# Side-chain preferences of a nanobody against a DUF192 protein

The binder covers a surface where a strand, a helix and the following loop come together on a DUF192 domain-containing protein from a Latescibacteria bacterium. Hydrophobic side chains there lie beside polar groups open to hydrogen bonding. All structures and effects described here are model predictions, plausible but untested by experiment.

Target sequence: MSVHNKTRGTMLAKHLLTLNSNTYSTLRSLNRAGIPKNCALWIAPCRAIYTVGLKKTVDIAFLNRHGRVVSLYRNFPPDCIADSASGAVSAVELPPDALSESDTDVGDTIELDPT

Starting nanobody: QVQLQESGGGLEQPGGSLRLSCATSGVISSFSLVGWYRQAPGKQRELVATFDEVFGALYADFVEGRFTISRDNAKNTVYLQMNGLRPEDTAVYYCHAQSVEGNPLGSYDYWGQGTQVTVSS

A model of the two together, with the target as the first chain:
């Protein structure tokens, strides 16, 4: 399963891991090194991302129920809380610079390509 | 509904080995993440190991290289190979799987009923 920016015609990630909030917290406790390049975590439901204990910055996009980016954070620091804008139902956590490299911004539509 | 059934627990001596199995009623490759948890009497359930396509195998620090998680897609089974067993490994071991469905994607958690592992002191 891959992640695409439909609006820009770019790829955000080649590999996706989908997590609920509980599983995300558990997995985070085991791996603080960050997300591998070309990978993404999709957390649903999610209205906030907690970066407590991470060793690297992350890129974060919060999505509404239609897959549109309602807010985002580029190079978000460790040991902080990223809150979503109103209307967010899920979050995509990415390696640093993935948002800028895909030209992703608020209002863009993100497409999850299953297979 | 997805069902998980653990087996392979039992009584073992320190330094011994057990292989836990978790048979799934669903297609195992469709789970986004599989894992093993354990719970000793009077303690909280704690994560032992997970496996997923992004991070591969991850282990709790207390595993110290003694356990290996794996899966066999043809048999729809998740394994935990436990070597170098210690008395503190005594617990009920639970299989966990997470699946994703729908559009937008949702996720569901599935748990087995558990299998007892006892390591004599």
């Amino acid at each position: 399963m891959s992640v695409h920016n439909k609006t820009r015609g770019t790829m955000l990630a080649k590999h996706l891991l989908t997590l609920n909030s509980n599983t995300y917290s558990t997995l985070r406790s085991l791996n603080r090194a960050g997300i591998p390049k070309n990978c993404a975590l999709w957390i649903a439901p999610c209205r906030a991302i907690y970066t407590v204990g991470l060793k690297k910055t992350v890129d974060i996009a919060f999505l509404n129920r239609h897959g549109r980016v309602v807010s985002l954070y580029r190079n978000f620091p460790p040991d902080c809380i990223a809150d979503s804008a109103s209307g967010a139902v899920s979050a995509v956590e990415l390696p640093p610079d993935a948002l800028s490299e895909s030209d992703t911004d608020v209002g863009d539509t993100i497409e999850l390509d299953p297979t | 509904q997805v069902q998980l059934q653990e087996s392979g627990g039992g009584l073992e001596q320190p330094g011994g080995s057990l292989r836990l199995s978790c048979a799934t009623s669903g297609v195992i490759s469709s789970f986004s993440l599989v894992g093993w948890y354990r719970q000793a009497p009077g303690k909280q359930r704690e994560l032992v190991a997970t496996f997923d396509e992004v991070f591969g195998a991850l282990y709790a620090d207390f595993v110290e290289g003694r356990f290996t998680i794996s899966r066999d897609n043809a048999k729809n089974t998740v394994y935990l190979q436990m070597n170098g067993l210690r008395p503190e490994d005594t617990a009920v071991y639970y299989c966990h799987a997470q699946s994703v469905e729908g559009n937008p994607l949702g996720s569901y958690d599935y748990w087995g009923q558990g299998t007892q592992v006892t390591v004599s002191s």

Numbering is sequential along each chain, rather than by an antibody scheme. Edits are always in the binder, and the residues they contact belong to the target. Each step is made on, and compared with, the best design so far, called the working design.

## 1. L58->Q + L105->Y

In CDR2, L58 rests on target L27 and L30, while L105 in CDR3 lies against W42. Predicted binding is improved, and both edits are kept. Q58 touches L30 and N31, and Y105 stays on W42. An amide may suit the polar end of the helix, and a ring the tryptophan, but their contributions cannot be separated.

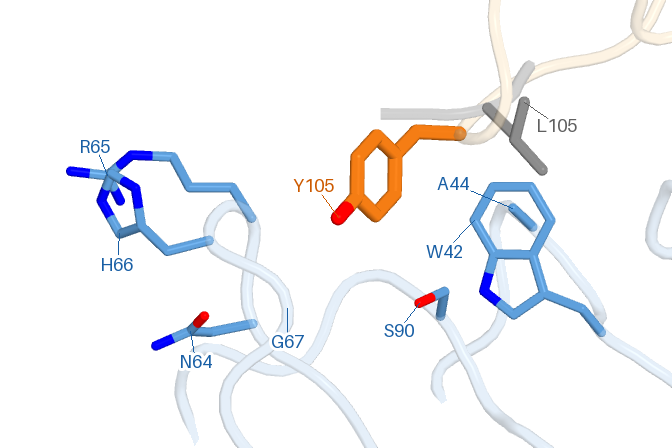
L105->Y near target W42 and R65, with the old side chain gray, the new one orange and target residues blue. Dashes in these pictures mark polar contacts in a single prediction; the description keeps to bonds found in a majority of the models.

## 2. F55->G + V100->L

F55 in CDR2 nestles among target L17, L27, N31, I35, P36 and L41, and V100 in CDR3 touches T18. The variant is expected to be a much weaker binder, with no reliable placement on the target. Glycine has no side chain, so it probably leaves this largely hydrophobic pocket empty.

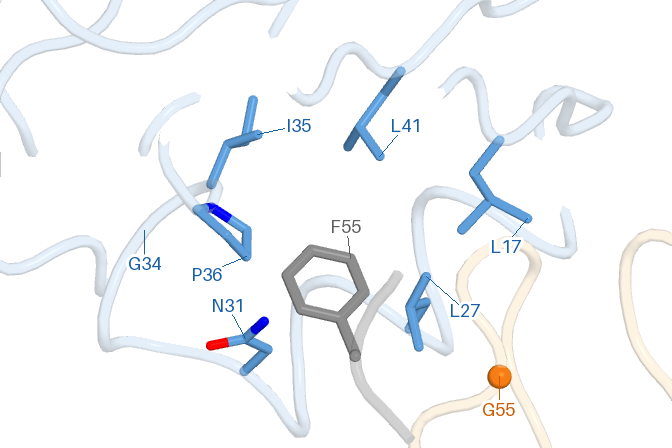
F55->G overlaid on the earlier pose, among target L17, L27, P36 and L41.

## 3. Q98->E + V100->F

Q98 in CDR3 hydrogen-bonds to target T18, N20 and T23, and V100 sits beside it on T18. Predicted binding is sharply reduced, and the model settles on no clear complex. The pair adds charge and bulk along one strand, but the contacts do not reveal the cause.

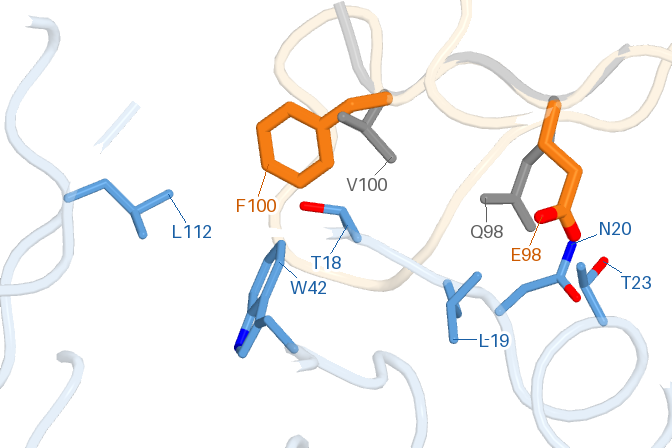
Q98->E + V100->F overlaid on the earlier pose, near target T18, N20 and W42.

## 4. I28->L + P104->R

I28 in CDR1 has no lasting target contact, whereas P104 in CDR3 leans on W42. This design is far inferior by the score, and its pose is uncertain. Losing proline may loosen the loop, although the leucine could also affect the shape of CDR1.

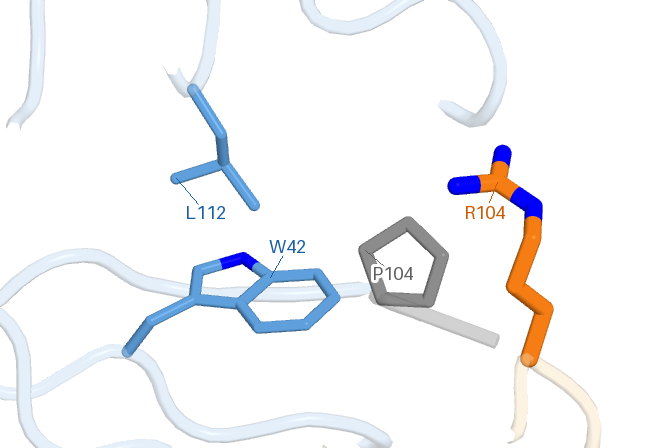
P104->R overlaid on the earlier pose, beside target W42 and L112.

## 5. F55->D + D109->E

F55 occupies the pocket around target L17 and L41, and D109 in CDR3 hydrogen-bonds to N20. The variant is predicted to bind far more weakly and cannot be placed with confidence. Burying a carboxylate among leucines is probably costly, and the longer glutamate may also miss N20.

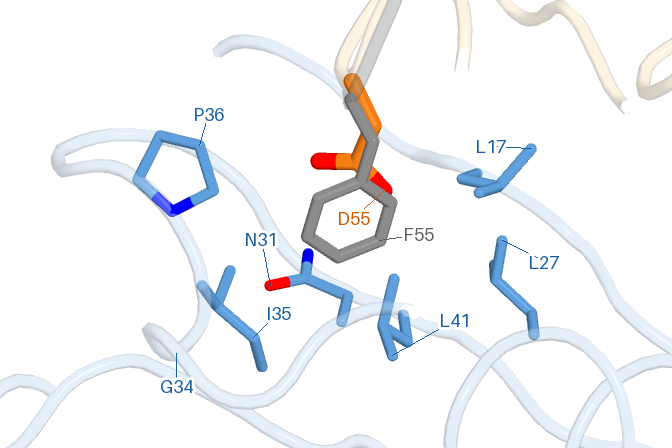
F55->D overlaid on the earlier pose, facing target L17, I35 and L41.

## 6. P104->S + D109->Q

These edits replace the proline on target W42 and the aspartate bonded to N20. Predicted binding is greatly reduced, leaving no dependable pose. Both positions have now been changed in two unfavorable pairs, which hints that loop rigidity or the short acid matters, without isolating either.

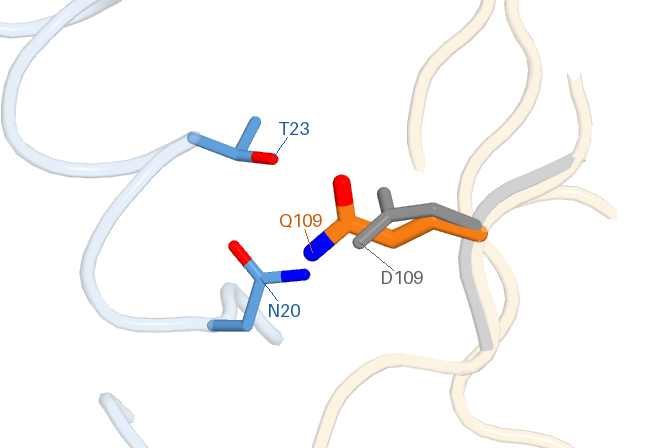
D109->Q overlaid on the earlier pose, near target N20 and T23.

## 7. V54->A + F55->I

V54 in CDR2 touches target L17, P36 and C39, next to the F55 pocket. A much weaker binder is expected, and no convincing complex forms in the model. Both replacements are hydrophobic but smaller, suggesting that this patch needs volume and shape as well as nonpolar character.

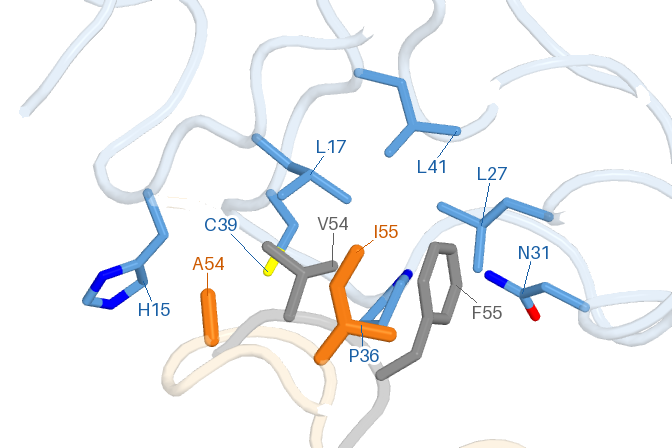
V54->A + F55->I beside target L17, P36, C39 and L41.

## 8. V54->F + Q58->E

V54 sits between target L17 and P36, and Q58 meets L30 and N31. By the score the variant is greatly inferior, with its position unresolved. A ring may crowd the valine's site, or a negative charge may sit poorly against L30.

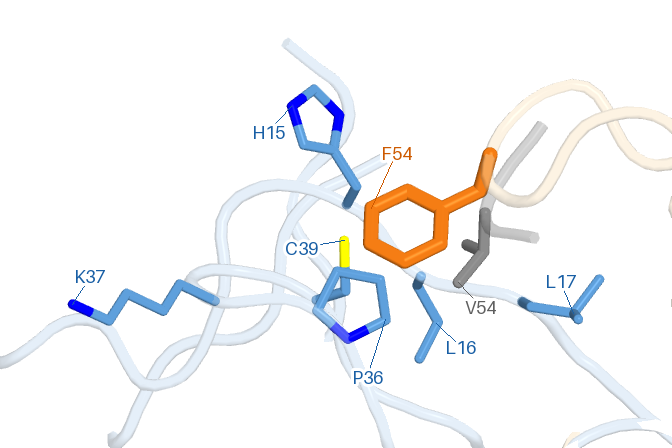
V54->F overlaid on the earlier pose, near target L17, P36 and C39.

## 9. F55->L + V100->T

F55 spans the pocket from target L17 to P36, while V100 contacts T18. The pair is predicted to bind much more weakly, again without a trustworthy pose. Even leucine may be unable to replace the broad, flat ring, though the added polarity at position 100 could contribute.

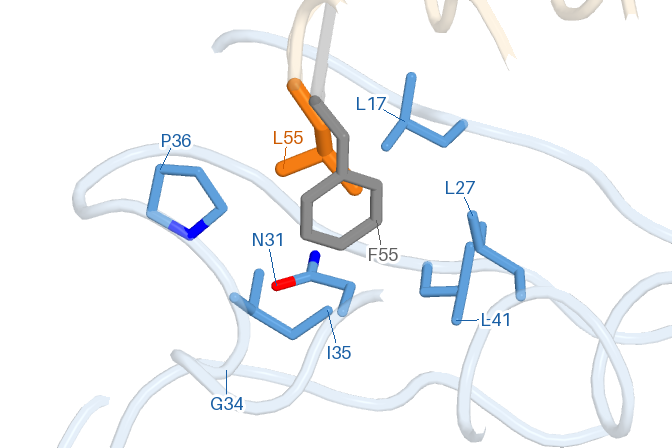
F55->L among target L17, L27, P36 and L41.

## 10. Q98->E + S107->I

Q98 bonds to target T18, N20 and T23, and S107 in CDR3 bonds to N20. The variant is predicted to bind more tightly and becomes the working design.

E98 keeps the bonds to N20 and T23. I107 lies across T18, L19, N20 and A44, and forms a main-chain hydrogen bond with A44. Elsewhere, binder S32 gains a bond to T18, L33 reaches L17, and T50 meets L27 as F55 leaves it. Broader packing plausibly outweighs the lost serine bond. Since Q98->E also appeared in step 3, its effect seems to depend on the accompanying edit.

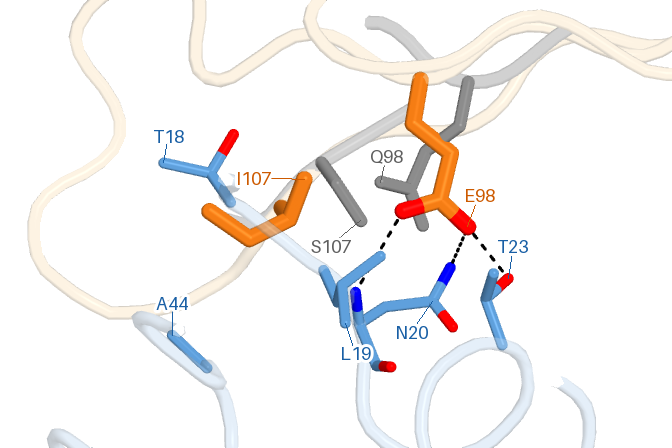
Q98->E + S107->I against target T18, L19, N20, T23 and A44.

## 11. E98->Y + I107->F

E98 bonds to target N20 and T23, and I107 covers T18 through N20 along with A44. Predicted binding is reduced by a large margin. Y98 lies along the strand and keeps a bond to the N20 backbone but loses T23, while F107 touches only A44. The binder shifts, and its L33, T50 and V54 each lose a contact. Two rings are probably too bulky here.

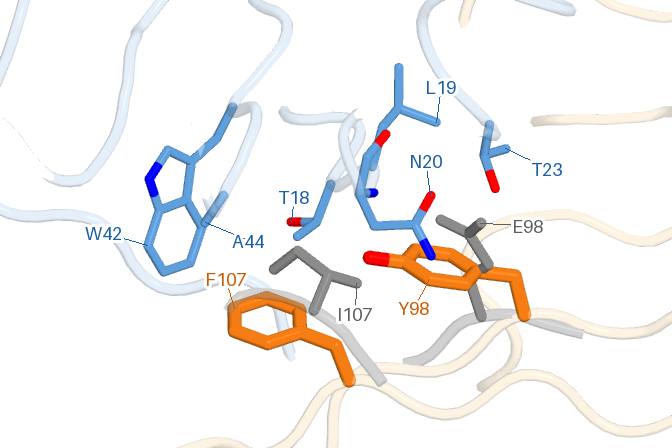
E98->Y + I107->F near target T18, N20, T23 and A44.

## 12. S32->I + Y105->Q

S32 in CDR1 bonds to both the backbone and side chain of target T18, and Y105 now rests on R65 and V89. The result is expected to be a far weaker binder, with no well-defined pose. Isoleucine lacks serine's hydroxyl and glutamine lacks tyrosine's aromatic face, so either loss could be responsible.

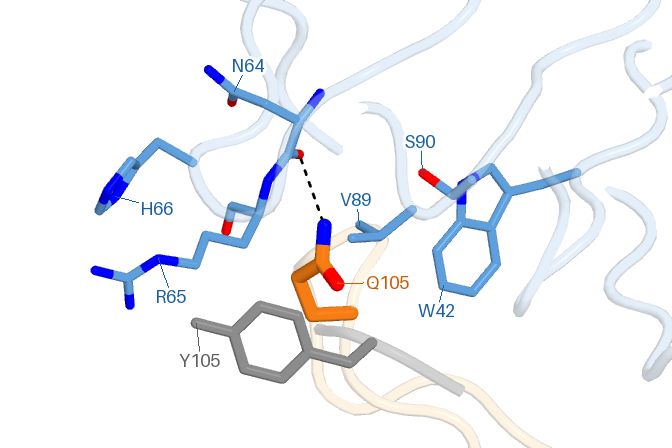
Y105->Q near target W42, R65 and V89.

## 13. N103->R + I107->T

N103 in CDR3 makes no consistent contact, while I107 lies on target T18, L19, N20 and A44. The design is markedly inferior by the score and is not reliably docked. Threonine keeps the branching but offers less nonpolar surface, a possible cause alongside the arginine's new charge.

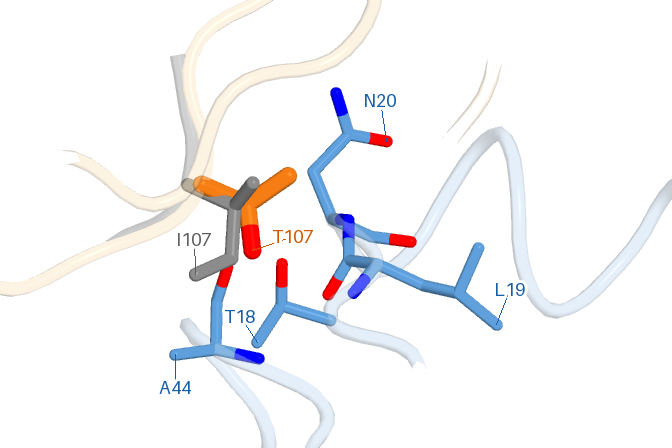
I107->T overlaid on the earlier pose, beside target T18, L19, N20 and A44.

## 14. S32->H + E98->T

S32 hydrogen-bonds to target T18, and E98 to N20 and T23. The variant is predicted to bind more weakly. H32 touches M1 instead, T98 only grazes T18 and T23, and binder L33 and V54 lose contacts with L17 and H15. Histidine seems too large, and threonine too short, to preserve the polar network.

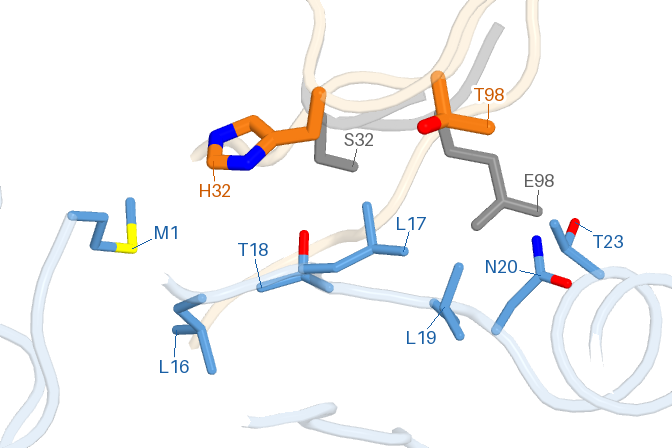
S32->H + E98->T near target M1, T18, N20 and T23.

## 15. V100->F + G102->P

V100 now only brushes target M1 and T18, and G102 in CDR3 has no stable partner. A stronger binder is expected, and both edits are carried forward.

F100 fits against M1, T18, W42 and L112, while P102 just reaches P114. Binder Y105 gains a bond to the L112 backbone, I107 meets W42, and F55 contacts I35. The ring probably fills space that valine left open, and proline may stiffen the loop. E98 and F100 also occurred together in step 3, so their fit may depend on I107, P102 or both.

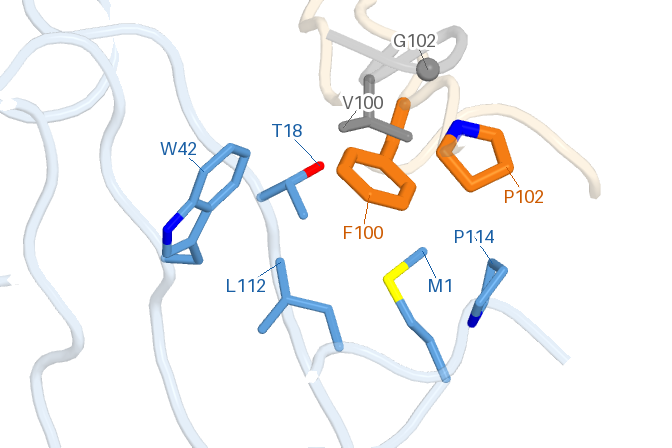
V100->F + G102->P against target M1, T18, W42, L112 and P114.

## 16. F55->T + F100->L

F55 fills the pocket by target L17 and P36, and F100 bridges M1, T18, W42 and L112. Predicted binding is severely reduced, and the binder's placement becomes doubtful. Removing both rings probably leaves two hydrophobic sites underfilled.

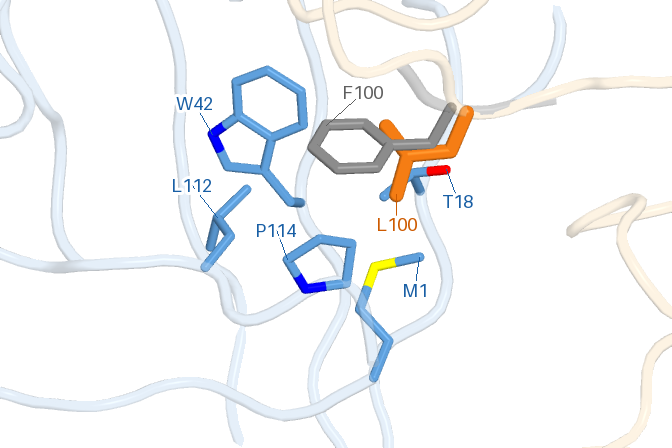
F100->L overlaid on the earlier pose, near target M1, T18, W42 and L112.

## 17. F100->L + Y105->W

Both F100 and Y105 touch target W42 and L112, with the tyrosine also bonded to the L112 backbone. This variant is predicted to bind far more weakly. L100 gains L16 but loses M1 and T18. W105 spreads over W42, G67, I110, E111 and L112 without the hydrogen bond. The binder moves, separating F55 from target I35 and I107 from W42, so the tryptophan's wider reach apparently fails to offset the disturbed fit.

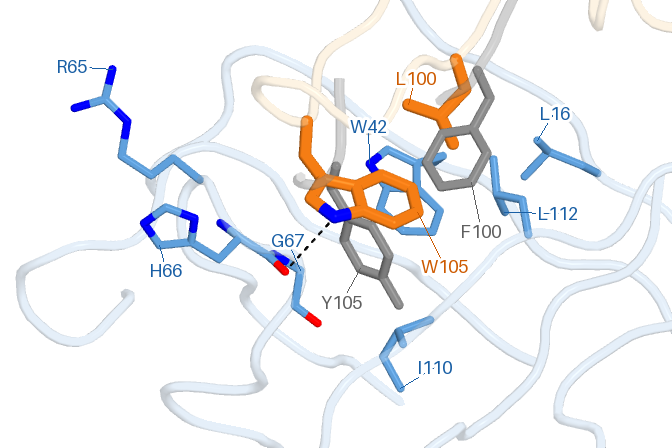
F100->L + Y105->W near target L16, W42 and L112, with the previous binder overlaid on the new pose.

## What the target favors

The best design comes from step 15 and carries L58->Q + Q98->E + V100->F + G102->P + L105->Y + S107->I. It has a confidently modelled interface and is predicted to bind far more tightly than the starting nanobody.

Final nanobody: QVQLQESGGGLEQPGGSLRLSCATSGVISSFSLVGWYRQAPGKQRELVATFDEVFGAQYADFVEGRFTISRDNAKNTVYLQMNGLRPEDTAVYYCHAESFEPNPYGIYDYWGQGTQVTVSS

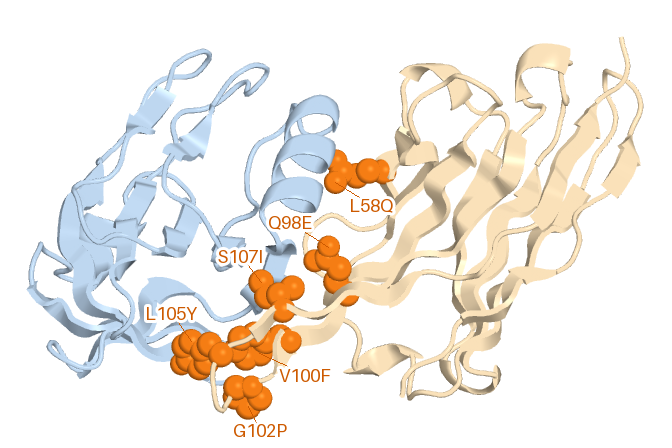
The final complex, with the target pale blue, the binder pale orange and the changed side chains as orange spheres.

Because the edits came in pairs, preferences at single positions remain inferences. The predictions favor phenylalanine at binder position 55, in the pocket formed by target L17, I35, P36 and L41, with a compact valine at 54. Binder L33, L47 and T50 cover the adjacent helix. Along target T18 to T23, the model favors a small hydroxyl at 32, a long hydrogen-bonding side chain at 98 and isoleucine at 107. Around target W42 and L112, it favors phenylalanine at 100 and tyrosine at 105, in a loop with prolines at 102 and 104.

The predictions argue against shrinking or charging F55, putting rings at both 98 and 107, or giving up the hydrogen bonds of S32, E98 and D109.